# Changes to a nanobody against Jonquetella RecX

The target is the regulatory protein RecX from Jonquetella.

Target sequence: MERCLSSPRLRNMRTTSRPKESGKKADETNWTAVFFRLTSVPRTEKEIRRRIAERGCPPQTSEQLIAQGQACGLIDDDFYARAFVQAKQDWGRRRLFDELASRGVRRETVANAMEQEGVDDRARACALAVNWLGRNLSPEKVFGRLIRRGFSGTDAKGAICAALREKNEEE

Starting nanobody, numbered sequentially along the chain: EVKLVESGGGLVQPGGSLRLSCAASGSASFINIMGWYRQTPGKQRDLVADIFRGGVTNYGDSVKGRFTISRDNTKNTVYLQMNSLKPEDTAVYYCYGLHVLGEKYWGQGTQVTVSS

A model of the two together, with the target as the first chain:
């Protein structure tokens, strides 16, 4: 638990019976344990900051714990955003951005995640259009579905056109 | 979806050693925490050890100093080296994985029996 400080947590975990900073620590020890519990559920930096502040953590202690958690990978908004983008294969960039922003991920972090994961709205929209047109949904219904999933009108129309061309070539 | 495939359990004498392995397959790229829980008769699954993607480890008090967890992120595999085994370590050991978005995955469990 505790040690997101330096990687060899094994040694620090073995010394739970003697907190390193025993002279200052009754409150600090409690906040370290709270922090570890909060990070055991994957959360963004903003969510961790909000939850520990709600519990009354002093601001300087909160900043120190967050910095330590980032340094050792307990808080990693870049990794979180990349996982989100990978998990939401059926979403367009607008919807991906809006949802990650609502979870507290910074704009530049979201943009980097989309680039690293190779988000291609036209390709995603086309895969969906191929599927839905193959099930005989009208192009108008397919367009509406694509818009609701966060694709631009331009990409939605281009995807539908490309999907119709592909269907004809296979026939 | 992620599947966890365990290996390495079995019967061993007190003082002996076993090495457990667990490989994550499927959509395993974003498993943040991997590790092991164990369950003895009496219902609770107890943390044995876990390890974050970045290498931070956490051990249950009863296994500190005897067990070592390690992780190979390129293979999405976690290992548990169990030394100085005691009869109290007898349990079903479950591999555990936590996806960074919160989905939890469990292996089917492997029996470890430490008996004279």
């Amino acid at each position: 638990m505790e040690r997101c400080l330096s990687s060899p947590r094994l040694r620090n975990m073995r010394t739970t019976s003697r907190p390193k900073e025993s002279g200052k620590k009754a409150d600090e020890t409690n906040w370290t344990a709270v922090f570890f519990r909060l990070t055991s559920v994957p959360r963004t930096e903003k969510e961790i900051r909000r939850r520990i502040a709600e519990r009354g953590c002093p601001p300087q202690t909160s900043e120190q714990l967050i910095a330590q958690g980032q340094a050792c990978g307990l808080i990693d908004d870049d990794f979180y955003a990349r996982a989100f983008v990978q998990a939401k294969q059926d979403w367009g960039r607008r919807r991906l951005f809006d949802e990650l922003a609502s979870r507290g991920v910074r704009r530049e972090t979201v943009a980097n995640a989309m680039e690293q994961e190779g988000v291609d709205d036209r390709a995603r929209a086309c895969a969906l259009a191929v599927n839905w047109l193959g099930r005989n949904l009208s192009p108008e219904k397919v367009f509406g579905r694509l818009i609701r999933r966060g694709f631009s009108g331009t990409d939605a129309k281009g995807a539908i056109c490309a999907a119709l061309r592909e269907k004809n070539e296979e026939e | 979806e992620v599947k966890l495939v365990e290996s390495g359990g079995g019967l061993v004498q007190p003082g002996g050693s076993l090495r457990l392995s667990c490989a994550a397959s499927g959509s395993a790229s974003f498993i943040n925490i991997m590790g092991w829980y164990r369950q003895t008769p009496g219902k609770q699954r107890d943390l044995v050890a876990d390890i974050f993607r970045g290498g931070v480890t956490n051990y249950g008090d009863s296994v500190k100093g005897r067990f070592t967890i390690s992780r190979d992120n390129t293979k999405n595999t976690v290992y548990l080296q169990m030394n100085s085994l005691k009869p109290e370590d007898t349990a079903v050991y479950y591999c555990y994985g936590l996806h960074v978005l919160g989905e939890k995955y469990w292996g089917q469990g492997t029996q470890v029996t430490v008996s004279s």

All structures and binding outcomes here are computed rather than measured.

## H99->N and L101->I

The CDR3 changes H99->N and L101->I leave predicted affinity about the same as in the starting design, which remains the template. The branched I101 gives up target Y80 and A83, keeps F84 and reaches A87 and K88, while N99 stays peripheral. As the nanobody shifts, new packing on target T39 and P42 may offset the losses.

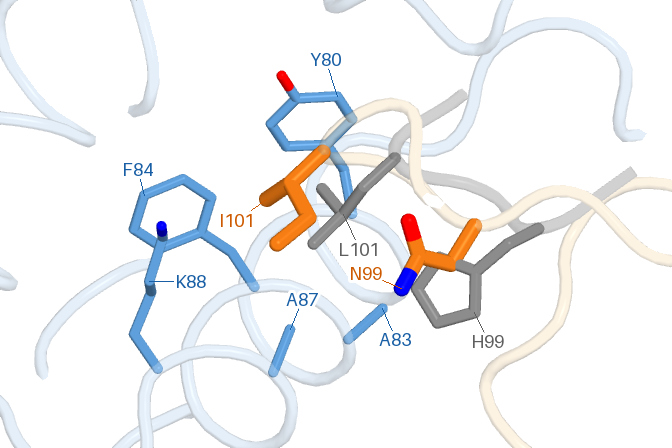
L101->I and H99->N near target Y80, F84 and A87, with old side chains gray, new ones orange and target residues blue. Throughout, dashed lines are the polar contacts of just the one model drawn; the text follows the consensus of the predictions, so the two can differ.

## S29->Q, F30->V and T57->K

S29->Q and F30->V in CDR1, with T57->K in CDR2, are predicted to weaken binding greatly. No reliable pose emerges. Binder S29 and T57 only graze the target, but F30 lies against target F79, R82, A83 and Q86, a patch that valine may be too short to cover.

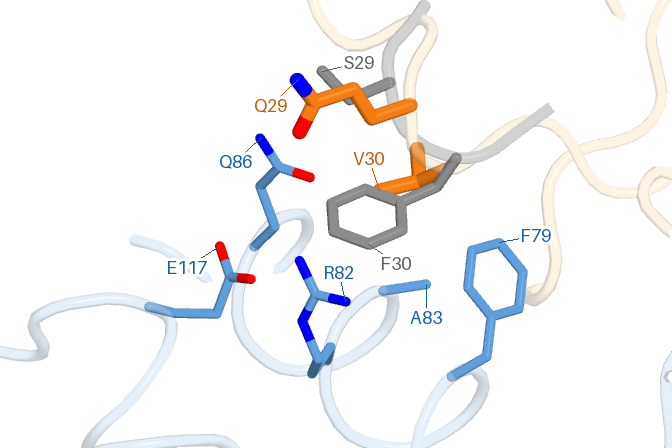
F30->V and S29->Q near target F79, R82, A83 and Q86.

## G55->D and L101->I

With G55->D in CDR2 and L101->I, computed binding goes down. I101 again leaves target Y80 and A83, while position 55 has no lasting contact either way. Since the isoleucine appeared in a tolerated mutant, aspartate may be the liability, perhaps by restricting the loop's backbone.

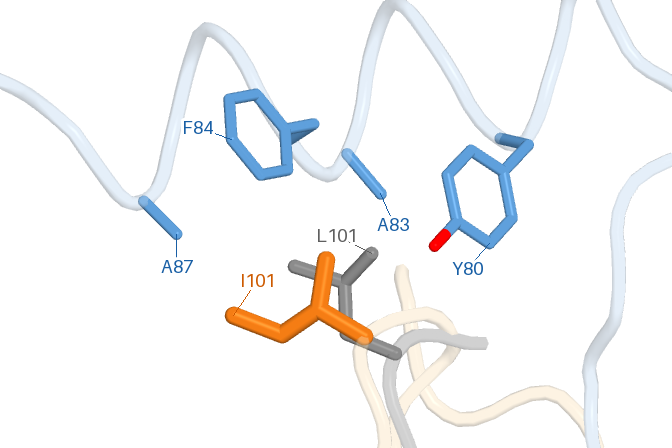
L101->I near target Y80, A83, F84 and A87.

## F52->M, R53->K and L101->V

F52->M and R53->K in CDR2, together with L101->V, are predicted to be severely damaging. The original side chains rest on target L74 (F52), F79 (R53), and Y80, A83 and F84 (L101). Each replacement offers less packing surface, but without a dependable pose their effects cannot be separated.

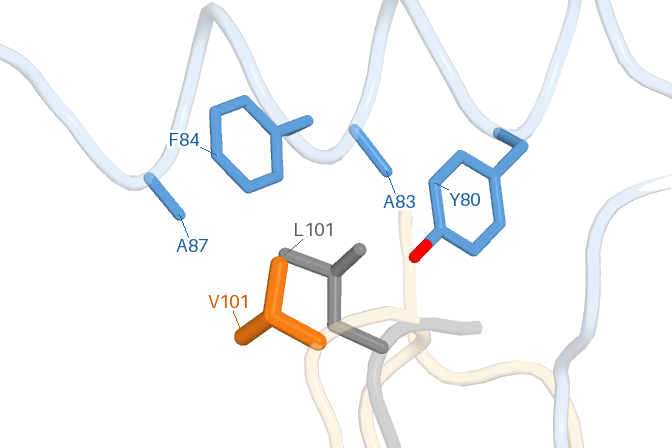
L101->V near target Y80, A83 and F84.

## V100->I and L101->N

For the CDR3 pair V100->I and L101->N, predicted affinity is far lower, and the complex cannot be modelled with confidence. The template's valine and leucine cover target F79, Y80, A83 and F84. A polar asparagine probably suits this largely hydrophobic face poorly.

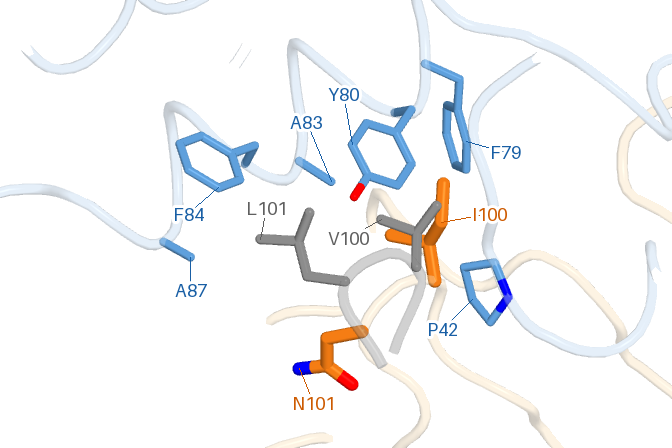
V100->I and L101->N near target F79, Y80, A83 and F84.

## I33->F and L98->P

I33->F in CDR1 and L98->P in CDR3 are predicted to impair binding sharply. F33 packs against target S40, P98 keeps target P42, and binder D50 gains a salt bridge to target R14. However, the shifted pose pulls V100 off target F79 and L101 off target Y80 and A83, which appears to outweigh the gains.

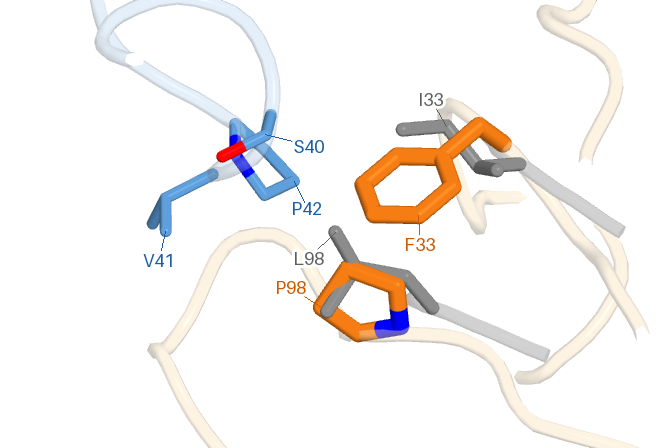
L98->P and I33->F near target S40, V41 and P42.

## F52->G and G102->L

Combining F52->G with G102->L in CDR3 sends computed binding steeply down and yields no trustworthy pose. Glycine removes the ring that meets target L74, while leucine adds bulk where the binder only brushes target P42. Either could be responsible.

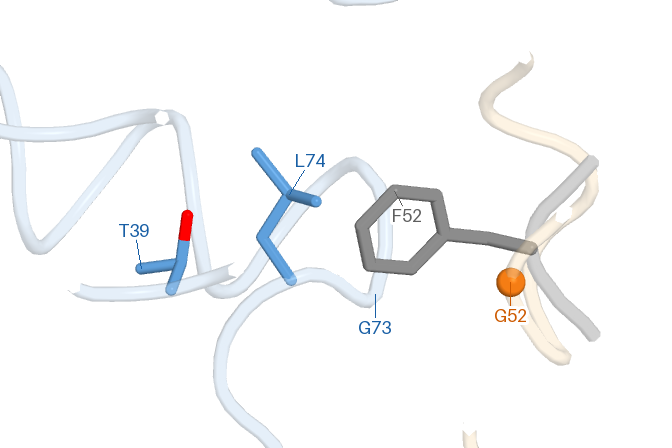
F52->G near target T39, G73 and L74.

## F30->L and F52->T

The mutant carrying F30->L and F52->T has much lower predicted affinity and no reliable placement. Both aromatic contacts are altered at once. Leucine still offers hydrophobic bulk to the patch around target F79, whereas small, polar threonine seems a poor partner for target L74.

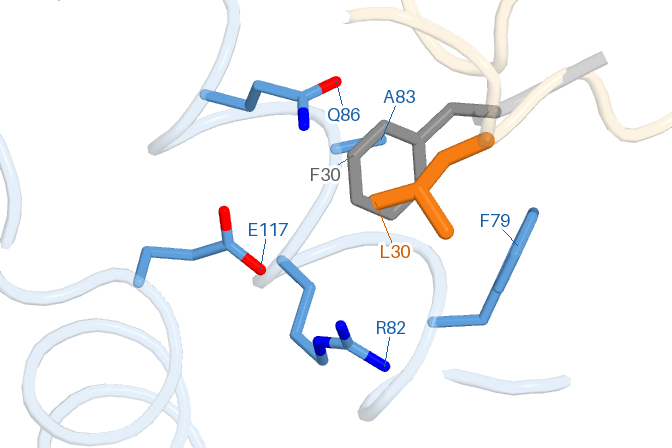
F30->L near target F79, R82, A83 and Q86.

## S29->P, G55->D and L98->T

S29->P, G55->D and L98->T are predicted to weaken binding. The shorter T98 loses most of leucine's contact with target P42, and V100 takes over target A83 from L101. P29 still only grazes target F79, and D55 again finds no steady partner.

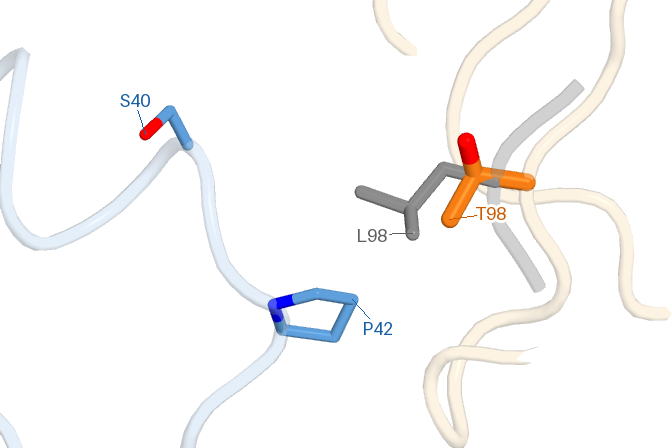
L98->T near target S40 and P42.

## T57->P and Y59->L

Computed binding falls with T57->P and Y59->L in CDR2. Position 57 loses a faint touch on target M1, and position 59 has no stable contact before or after. The pose moves, but the contacts do not explain the decline.

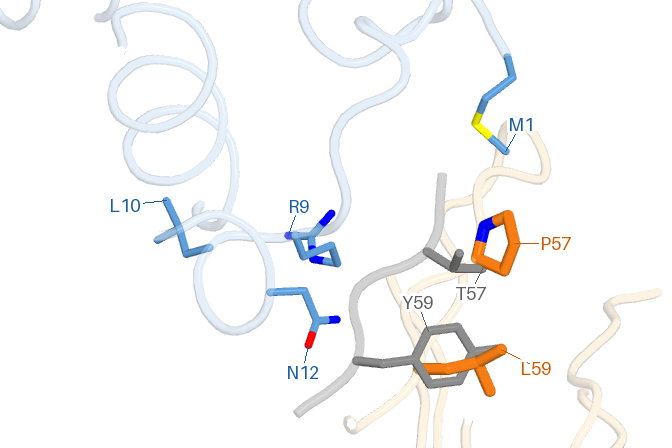
T57->P and Y59->L with target M1, R9, L10 and N12.

## F30->L, N32->Y and I33->S

The CDR1 changes F30->L, N32->Y and I33->S are predicted to improve binding, and this mutant becomes the template. Where N32 only skimmed target F79, Y32 packs against target T39, P42 and L74 and hydrogen-bonds to the backbone of T39 and L74. Tyrosine suits a site offering both nonpolar surface and exposed backbone, making it the likeliest contributor, though it is not tested alone.

L30 keeps target F79, A83 and Q86, S33 makes no steady contact, and F52 gains target S40. Leucine's presence here suggests that F52->T caused the earlier loss.

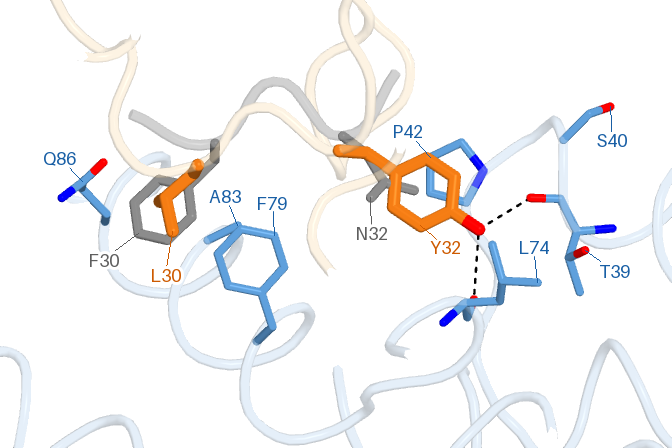
F30->L and N32->Y near target T39, P42, L74 and F79.

## S29->F, F52->G and V56->S

S29->F, F52->G and V56->S are predicted to be highly damaging, with no credible pose. In the new template, F52 covers target F36, S40 and L74, and V56 covers target C4, C72 and L74. Glycine and serine would strip away much of this hydrophobic cover.

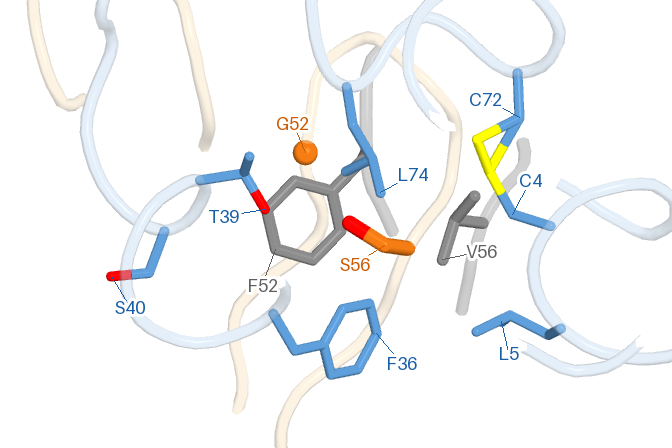
V56->S and F52->G near target F36, S40, C72 and L74.

## L30->P, Y32->Q and F52->W

Predicted affinity drops drastically with L30->P, Y32->Q and F52->W, and the pose becomes uncertain. Proline may distort CDR1 beside target F79, glutamine lacks the ring that lies on target P42, and tryptophan may crowd target L74. Every replacement of F52 accompanies a large predicted loss, though always alongside other changes.

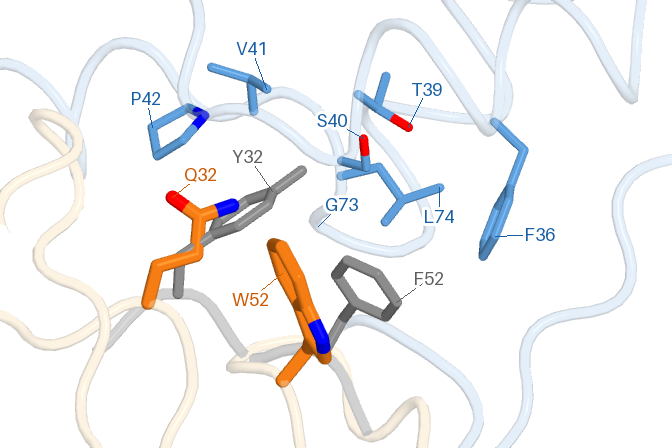
Y32->Q and F52->W near target F36, T39, P42 and L74.

## G55->L and E103->K

G55->L in CDR2 and E103->K in CDR3 are predicted to strengthen binding, and both enter the template. L55 only brushes target S6 and C72, and neither residue at 103 holds a contact, so the benefit may be indirect. Y32 gains target F79 and R53 hydrogen-bonds to the target G73 backbone, although L101 leaves target Y80 and A83. Position 55 evidently need not be glycine, which argues against backbone restriction as the explanation for G55->D.

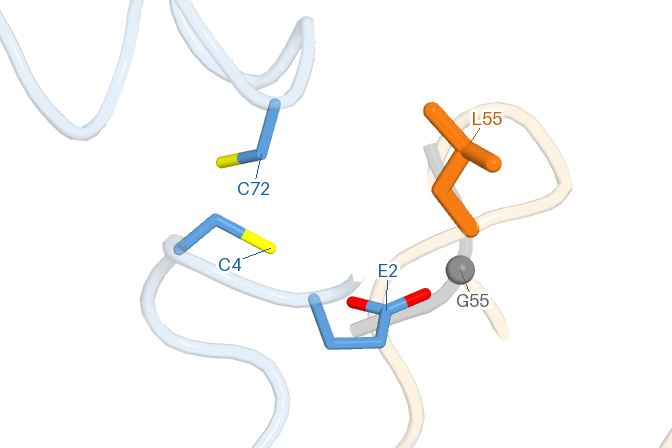
G55->L near target E2, C4 and C72.

## R53->K, L55->R and L98->A

With R53->K, L55->R and L98->A, computed binding goes down substantially. K53 preserves arginine's salt bridge to target D76 and its packing on F79, but loses G73. R55 finds no partner, and A98 no longer reaches target P42. Although V100 picks up that proline, the result echoes L98->T and suggests that position 98 needs a sizeable nonpolar group.

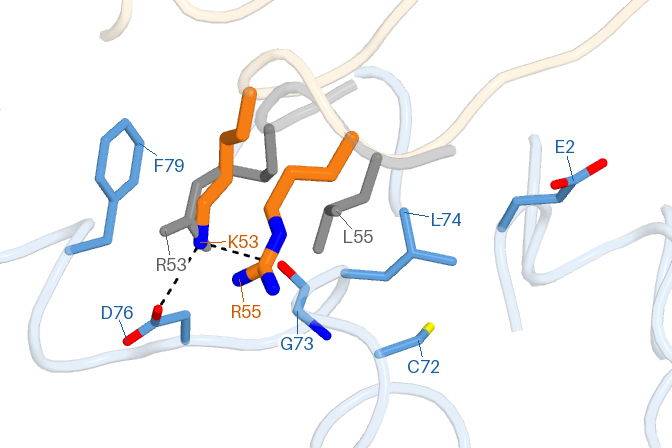
R53->K and L55->R near target G73, D76 and F79.

## L30->Y and L55->G

L30->Y and the reversion L55->G are predicted to be advantageous, giving a new template. Y30 retains leucine's packing on target F79, R82, A83 and Q86 and adds a hydrogen bond to target E117, which neither leucine nor phenylalanine side chains can form. G55 only grazes target L5. In the adjusted pose, L101 regains target Y80 and A83, while R53 loses its bond to target G73, so that bond seems dispensable.

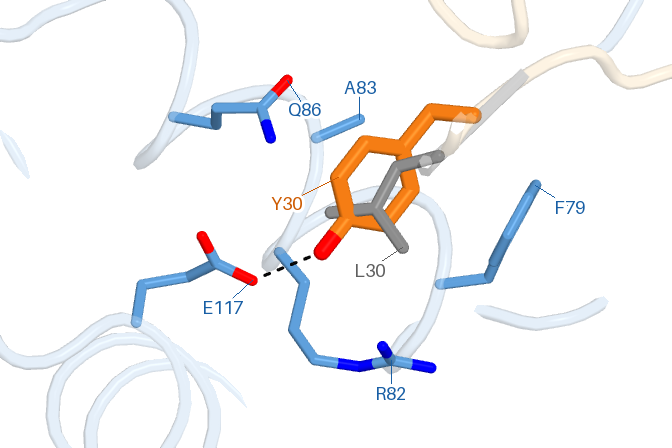
L30->Y near target F79, R82, Q86 and E117.

## S29->V, Y32->F and G54->F

S29->V, Y32->F and G54->F are predicted to be tolerated without a net gain, so the template stands. F32 keeps target P42 and L74 but lacks the backbone hydrogen bonds, and V29 remains marginal. New packing by F54, in CDR2, against target C72 and G73 may compensate.

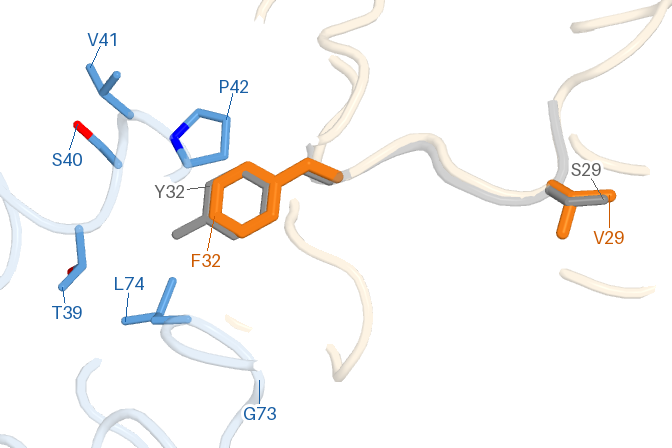
Y32->F and S29->V near target T39, P42 and L74.

## What RecX asks of a binder

The best design carries F30->Y, N32->Y, I33->S and E103->K. Its predicted affinity is far higher than at the start, and its interface is modelled with confidence.

Final sequence: EVKLVESGGGLVQPGGSLRLSCAASGSASYIYSMGWYRQTPGKQRDLVADIFRGGVTNYGDSVKGRFTISRDNTKNTVYLQMNSLKPEDTAVYYCYGLHVLGKKYWGQGTQVTVSS

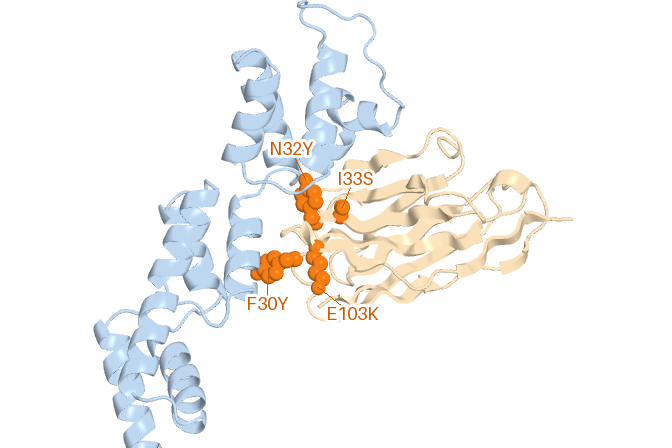
The final complex, with the target pale blue, the binder pale orange and side chains that differ from the start as orange spheres.

The predictions favor a mostly aromatic and aliphatic binding surface, although the changes always come in groups, so individual preferences are inferred. In CDR1, they favor tyrosine at 30, lying along the target helix from F79 to Q86 and bonding to E117. They also favor a ring at 32 between target P42 and L74, with tyrosine adding backbone hydrogen bonds.

In CDR2, the preferred residues are F52 against target F36, S40 and L74, R53 paired with target D76, and a nonpolar V56 against target C72 and L74. In CDR3, L98 covers target P42, while V100 and L101 cover target F79, Y80 and F84. Binder N58 and the framework residues D61 and K64 add contacts with target F36, T16 and T15, respectively, but their importance is untested.

The predictions argue against replacing F52, shrinking L98, placing valine or proline at 30, putting valine or asparagine at 101, and introducing charge at 55. New contacts elsewhere appear to be a poor trade when they pull CDR3 off the target's aromatic helix face.